# Editing a minibinder against a bacterial thioredoxin

The target was thioredoxin from Microbacteriaceae, a small protein that reduces disulfides through a pair of cysteines. The site covered the loops around that pair and a nearby helix.

Target sequence: MTIKHATTASFAQDVLSADKPVLVDFWASWCGPCIQMGPVLDAIDADHADAIDVVKVNVDENPDIAQQYHITSIPAFKVFQGGAVVKELVGSRPKAVFEREIEPFFSAQH

Starting minibinder, 68 residues: ENLWDRIRKMSPEEIKELMYRLAREYGIDESKADEYVKQFEETEKENPGAFASGYLALRFFIYKYILR

Computed backbone of the complex, before any changes:
């Protein structure tokens, strides 16, 4: 399955209105560290789809969303729950480290 | 090479100079540019190795005050 890319037009539906927590990856195509995180996001999407959604937002194509959520460097990761940001991470990091930091969201709890 | 490709290669000092030059050129109060310069300088101090912070500050400044 391919990770969904949200736009300004779809962000409310894809992220804010979602029933599960949504891990949003703010990235750009020329950002090497962003590209290196791709396989990590793919693994989370594949392994934890029942507990968390994974969505990408390209900051060049959607500068208004990136500015609204104060993205000052990339890659940046925010977990949305109930329409609010509940977790923030900035910068690339190894898969195990990244997963440990968002591990609480891997449980399908309500 | 387009403008955004050139901006991606600029030093922090070059980005600041461009931002103030654009403010003057488009009649934007320099205090608005100050806000974005201050923000990206703080990001770089707080996160050594922050990627693309100057580029993002300039792009958001241009988007908000020059382009829509």
């Amino acid at each position: 399955m391919t990770i969904k890319h949200a736009t300004t037009a779809s962000f409310a539906q894809d992220v804010l209105s979602a029933d599960k927590p949504v891990l949003v990856d703010f990235w750009a195509s020329w950002c090497g560290p962003c590209i290196q995180m791709g396989p990590v996001l793919d693994a989370i999407d594949a392994d934890h789809a029942d507990a968390i959604d994974v969505v990408k937002v390209n900051v060049d194509e959607n500068p208004d969303i990136a500015q609204q959520y104060h993205i000052t460097s990339i890659p940046a990761f925010k977990v949305f729950q109930g329409g609010a940001v509940v977790k923030e991470l900035v910068g690339s990091r190894p898969k195990a480290v990244f997963e440990r930091e968002i591990e609480p969201f891997f449980s399908a709890q309500h | 090479e387009n403008l955004w490709d050139r901006i991606r290669k600029m030093s922090p000092e070059e980005i600041k100079e461009l931002m103030y030059r654009l403010a003057r050129e488009y009649g934007i109060d320099e205090s608005k540019a100050d806000e974005y310069v201050k923000q990206f300088e703080e990001t770089e101090k707080e996160n050594p190795g922050a990627f693309a912070s100057g580029y993002l500050a300039l792009r958001f400044f241009i988007y908000k005050y020059i382009l829509r």

On the target, W30, P33 and I74 formed a hydrophobic patch, with the I71–P75 loop and V90–S92 offering backbone for hydrogen bonds. The stretch from V59 to Q67 added a more polar surface, including the acids D60 and D64.

All structures and changes in binding here were predicted, and none was measured. Each step edited the parent, meaning the best binder so far, and was judged against it.

## Step 1: Q39T + Y55R

Binder Q39, in helix 3, rested on target T72, while Y55, in helix 4, lay against target W30 and hydrogen-bonded to D60. The pair was expected to hurt. No reliable pose emerged, though arginine may have been a poor substitute for a ring beside tryptophan.

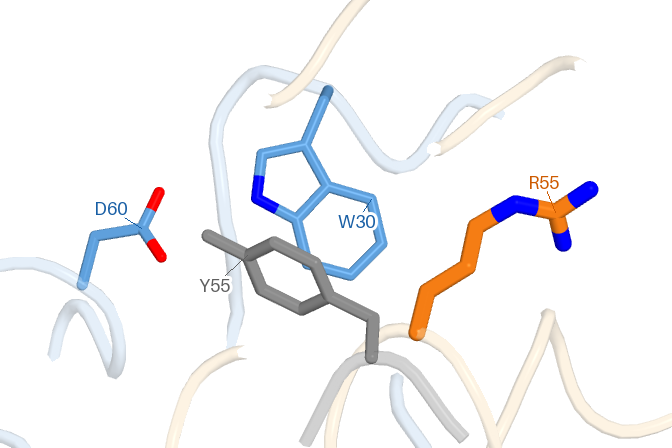
Y55R beside target W30 and D60, with the old side chain gray, the new one orange and target residues blue. Throughout, dashed lines are the polar contacts of just the one model drawn; the text follows the consensus of the predictions, so the two can differ.

## Step 2: F51S + R59K

The binder's loop residue F51 covered target W30, C31, P33 and I74, and R59 in helix 4 formed a salt bridge with target D60. These edits were also expected to hurt, and the binder's placement became uncertain. Serine offers little packing surface and lysine fewer hydrogen-bond donors than arginine, so either could have mattered.

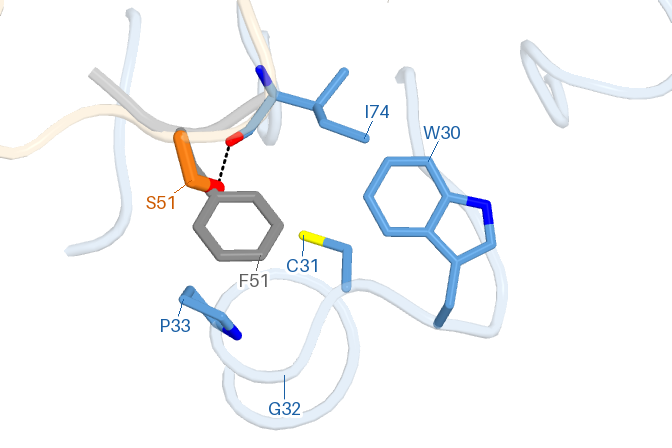
F51S near target W30, C31, P33 and I74.

## Step 3: F51Y + A52L

Binder F51 and its loop neighbour A52 both touched target W30 and I74. Enlarging them together was predicted to hurt. Without a trustworthy pose, crowding at the patch was only a possible explanation.

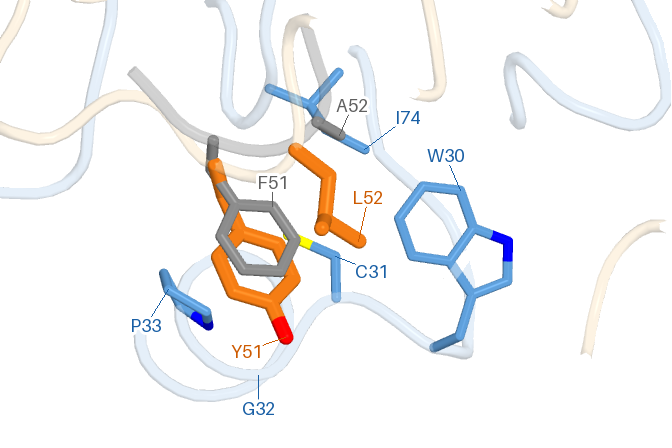
F51Y + A52L facing target W30, C31, P33 and I74.

## Step 4: Q39R + A52L

Binder Q39 leaned on target T72, and A52 sat against target W30 and I74. The expectation was that this would hurt binding. The complex was poorly defined, perhaps because leucine needed more room than alanine's position allowed.

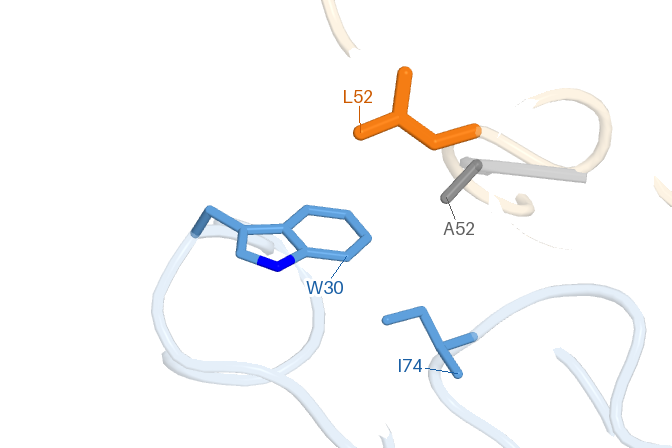
A52L next to target W30 and I74.

## Step 5: Q39M + A52L

Methionine now replaced the glutamine on target T72, and leucine again replaced the alanine by target W30 and I74. This version was likewise expected to hurt, and gave no dependable pose. Suspicion fell on the recurring A52L, although it was never tested alone.

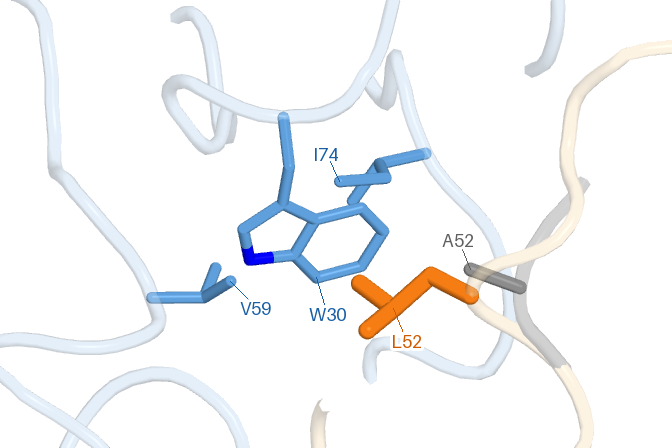
A52L with target W30, V59 and I74.

## Step 6: R8M + Q39H + Y63K

Binder R8, in helix 1, touched target W30, Q39 met target T72, and Y63, in helix 4, lay over target P63 and D64. Changing all three was predicted to hurt. The docking was too uncertain to show why.

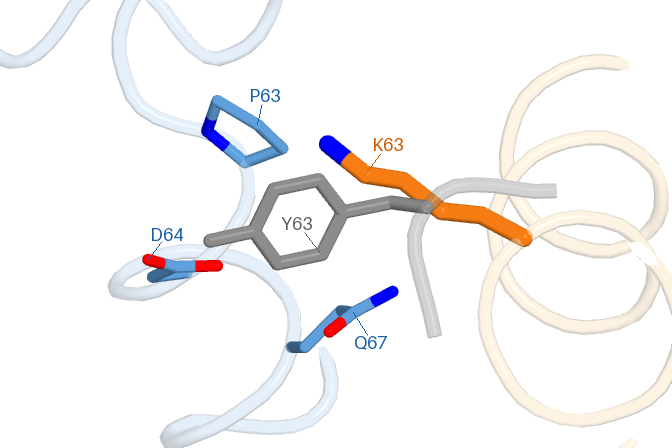
Y63K near target P63, D64 and Q67.

## Step 7: A52G + Y55R

Binder A52 and Y55 both contacted target W30, with the alanine also reaching target I74 and the tyrosine target D60. Their replacement was expected to hurt. No convincing complex formed. Losing the tyrosine was a plausible cause, shared with step 1.

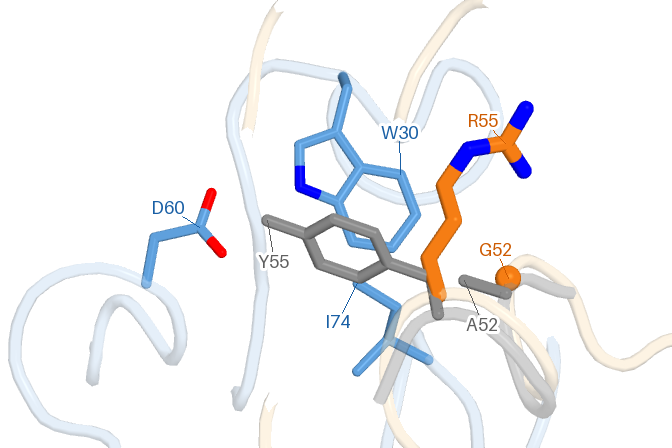
A52G + Y55R around target W30, D60 and I74.

## Step 8: R8L + A50V + Y55E

Binder R8 and Y55 lay against target W30, while loop residue A50 grazed target S73. The combination was predicted to hurt. Its pose was unreliable, but a glutamate near target D60 could have introduced charge repulsion.

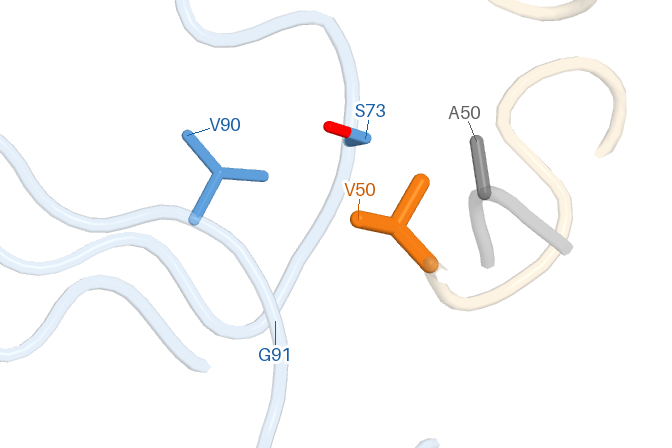
A50V beside target S73, V90 and G91.

## Step 9: Y36A + Y55E

Binder Y36, in helix 3, hydrogen-bonded to target Q67, as Y55 did to target D60. Removing both tyrosines was expected to hurt, so the starting design remained the parent. The binding mode was again unresolved, with lost ring packing and acid facing acid both possible reasons.

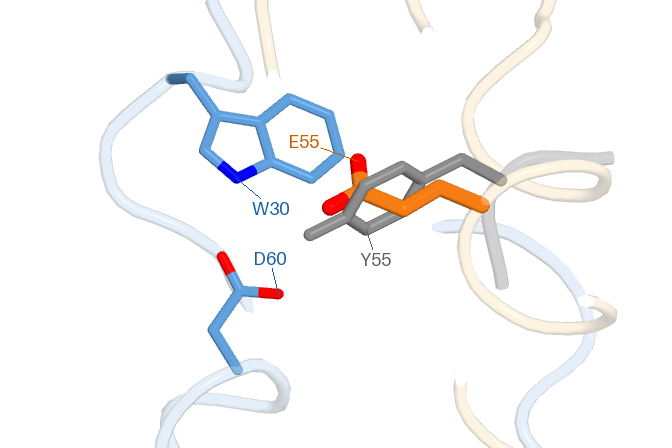
Y55E near target W30 and D60, with the variant laid onto the parent's pose.

## Step 10: Y36F + T43A + F51R

In binder helix 3, Y36 and T43 hydrogen-bonded to target Q67 and T72 respectively, while F51 covered the hydrophobic patch. These edits were predicted to hurt. No clear pose was available to separate the loss of hydroxyls from the arrival of a bulky positive charge.

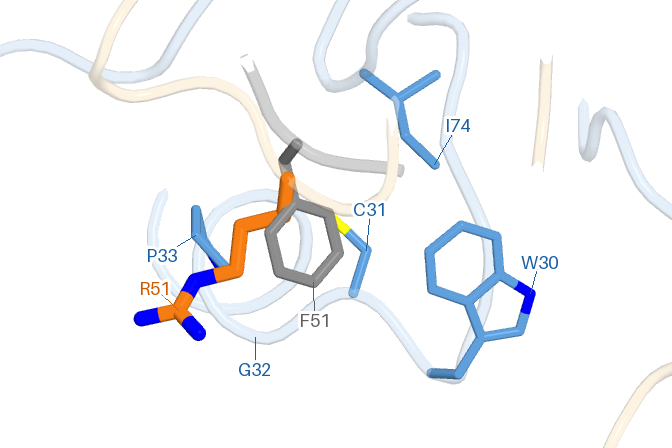
F51R by target W30, C31, P33 and I74.

## Step 11: G49D + S53A

Binder G49, in the loop, had no lasting target contact, and S53, in helix 4, only brushed target T72. This pair was expected to help, and the variant became the parent.

Neither new residue gained a contact, so the contacts did not explain the result. Aspartate is less flexible than glycine and alanine favors helices, so the edits may have steadied the binder's own shape.

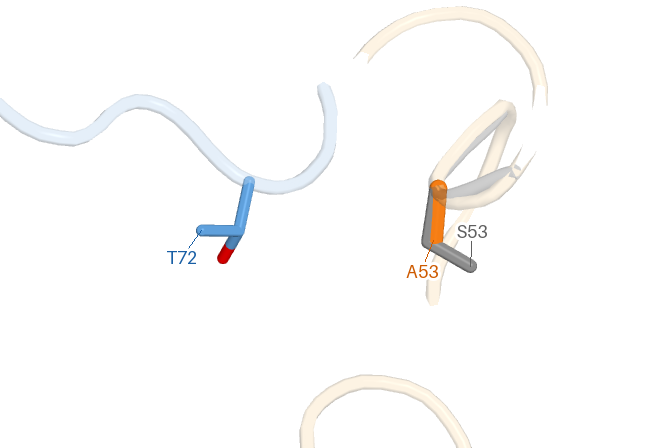
S53A next to target T72.

## Step 12: T43S + F51E + Y63R

Binder T43 touched target T72, F51 covered the hydrophobic patch, and Y63 rested on target P63 and D64. Expected binding was about unchanged, and the edits were not kept.

Binder S43 hydrogen-bonded to target T72 and S73. Binder E51 still met target C31 and P33 and kept the backbone bond to I74, while R63 bonded to target Q67, which binder Y36 released. Binder N47 and D49 also reached target V90–S92. These gains may have offset the packing lost at target W30, T72 and I74.

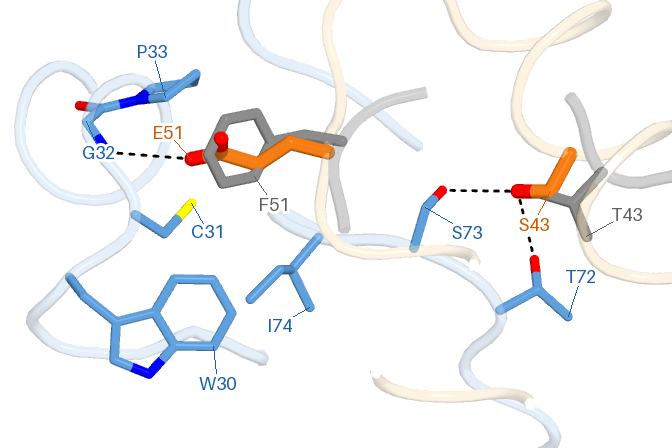
T43S + F51E with target W30, P33, T72, S73 and I74.

## Step 13: F51S + K64E

Binder F51 sat on the hydrophobic patch, and K64, in helix 4, skimmed target Q67. The pair was predicted to hurt. Binder S51 hydrogen-bonded to the target's I74 backbone but lost all the ring's packing, and E64 still only skimmed Q67. Serine was probably too short to reach target P33, though the charge reversal could also have contributed.

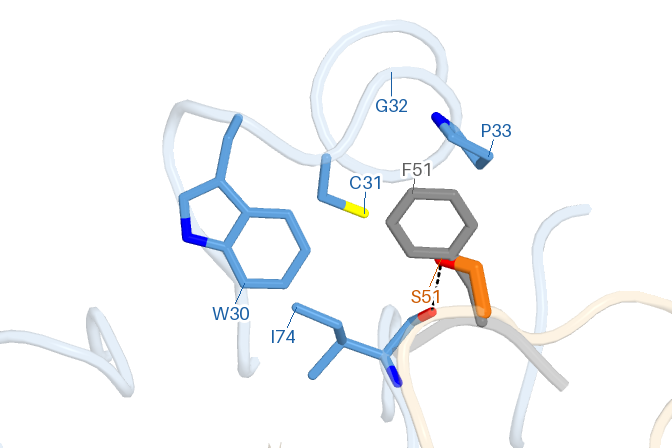
F51S opposite target W30, C31, P33 and I74.

## Step 14: F51E + A52G + Y63R

Binder F51 and A52 shared target W30 and I74, and Y63 covered target P63 and D64. Together the edits were expected to help, and all were carried forward.

Binder E51 kept target P33 and the backbone bond to I74, while G52 made only glancing contact. As in step 12, binder R63 took over target Q67 from Y36, N47 met target V90, and D49 lay on target G91 and paired backbones with S92. Compared with that step, this variant had glycine at 52 and retained T43, so either loop freedom or threonine's packing might have made the difference.

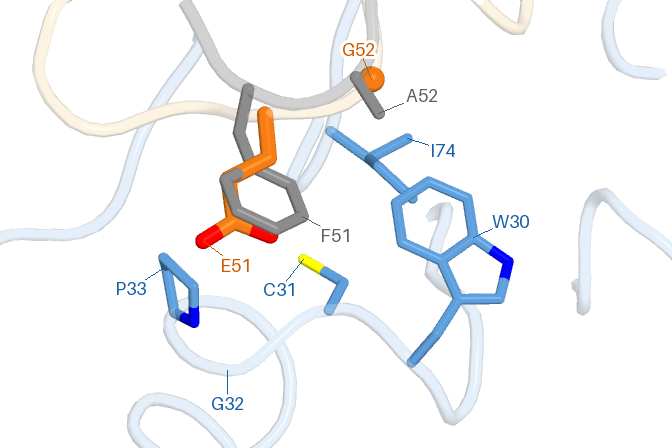
F51E + A52G beside target W30, C31, P33 and I74.

## Step 15: T43N + N47I

Binder T43 rested on target T72, and loop residue N47 on target V90. Replacing them was expected to hurt. Binder N43 traded packing for a hydrogen bond to T72, and I47 stayed on V90. Such small contact changes left the cause unclear.

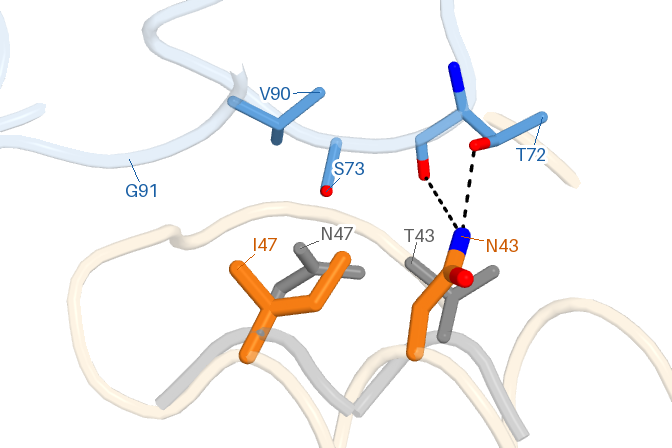
T43N + N47I near target T72, S73, V90 and G91.

## Step 16: R59W + F60E

In helix 4, binder R59 held target D60 through a salt bridge and a bond to its backbone, and F60 lay on target A66 and Q67. This change was predicted to hurt badly.

Binder W59 made no stable contact, E60 scarcely reached target Q67, and R63 slipped off target D64. A new touch between binder E51 and target C31 did not compensate. Removing a positive charge and adding a negative one probably suited this acidic surface poorly, on top of the lost packing.

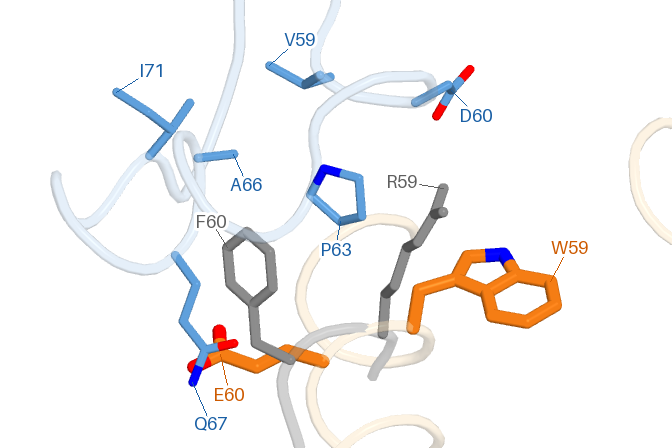
R59W + F60E facing target D60, P63, A66 and Q67.

## Step 17: L18E + F60W

Binder L18, in helix 2, had no persistent target contact, while F60 sat on target A66 and Q67. The pair was expected to help and gave the next parent.

Binder W60 kept those contacts, extended onto target P63 and hydrogen-bonded to the target's I71 backbone. Binder R59 left target P63, and R63 exchanged packing on target D64 for a salt bridge. Tryptophan's larger ring and NH donor offered a likely explanation, but L18E, still making no steady contact, could not be ruled out.

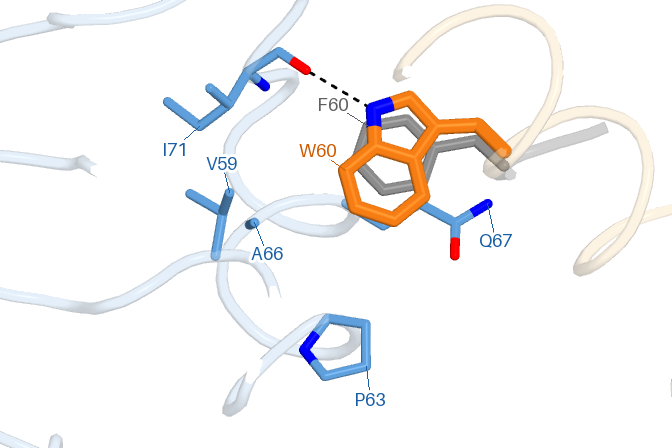
F60W among target V59, P63, A66, Q67 and I71.

## Step 18: N47L + R63Q

Binder N47 touched target V90, and R63 engaged target P63, D64 and Q67. The prediction was that these edits would hurt. Binder L47 stayed on V90, but Q63 kept only the hydrogen bond to Q67, and T43 lost its packing on target T72. The missing salt bridge was a reasonable suspect, though it was not isolated.

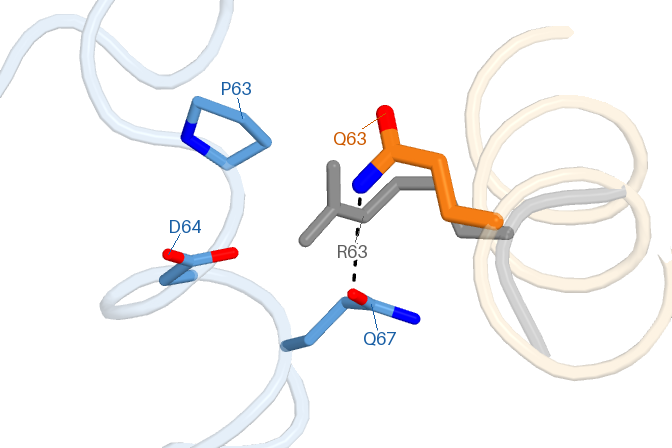
R63Q by target P63, D64 and Q67.

## Step 19: T43N + D49E

Binder T43 packed against and hydrogen-bonded to target T72, and D49 lay along target G91 and S92. The edits were expected to make little difference, so the parent stayed. Binder N43 bonded to target T72 and S73, and E49 preserved the packing and the backbone pairing with target S92, which presumably suited either acid.

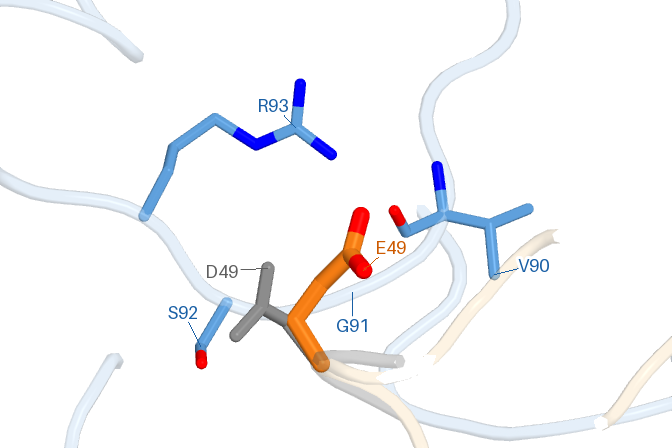
D49E alongside target V90, G91, S92 and R93.

## The final design and what the target wants

The best design came from step 17 and carried L18E + G49D + F51E + A52G + S53A + F60W + Y63R. Relative to the start, these edits were expected to help greatly, and the interface was modelled with confidence.

Final sequence: ENLWDRIRKMSPEEIKEEMYRLAREYGIDESKADEYVKQFEETEKENPDAEGAGYLALRWFIRKYILR

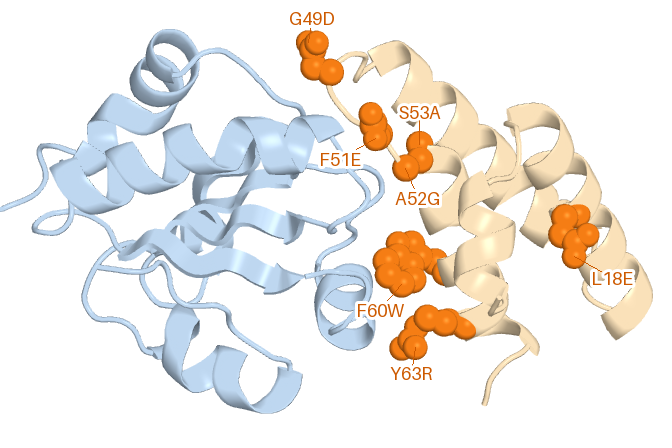
The final complex, with the target pale blue, the binder pale orange and side chains that differ from the start as orange spheres.

The predictions favored aromatic and positive side chains along binder helix 4: tyrosine at 55 for target W30 and D60, arginines at 59 and 63 for target D60 and D64, and tryptophan at 60 for target P63, A66, Q67 and the I71 backbone. Binder L56, never edited, lay along target I71–S73, with R8 on target W30 and Q39 and T43 on target T72.

In the binder's loop, they favored backbone pairing from 49 to target S92 and from 51 to target I74. Either acid served at 49, and glutamate at 51 still reached target P33. The preferred combination also kept asparagine at 47 against target V90, with small residues at 52 and 53.

The predictions disfavored binders with a charge at 55, leucine at 52, serine, tyrosine or arginine at 51, branched hydrophobics at 47, an acid at 60, or a neutral replacement for the arginine at 59 or 63. Every edit came with others, so these preferences applied most securely to the combinations tried.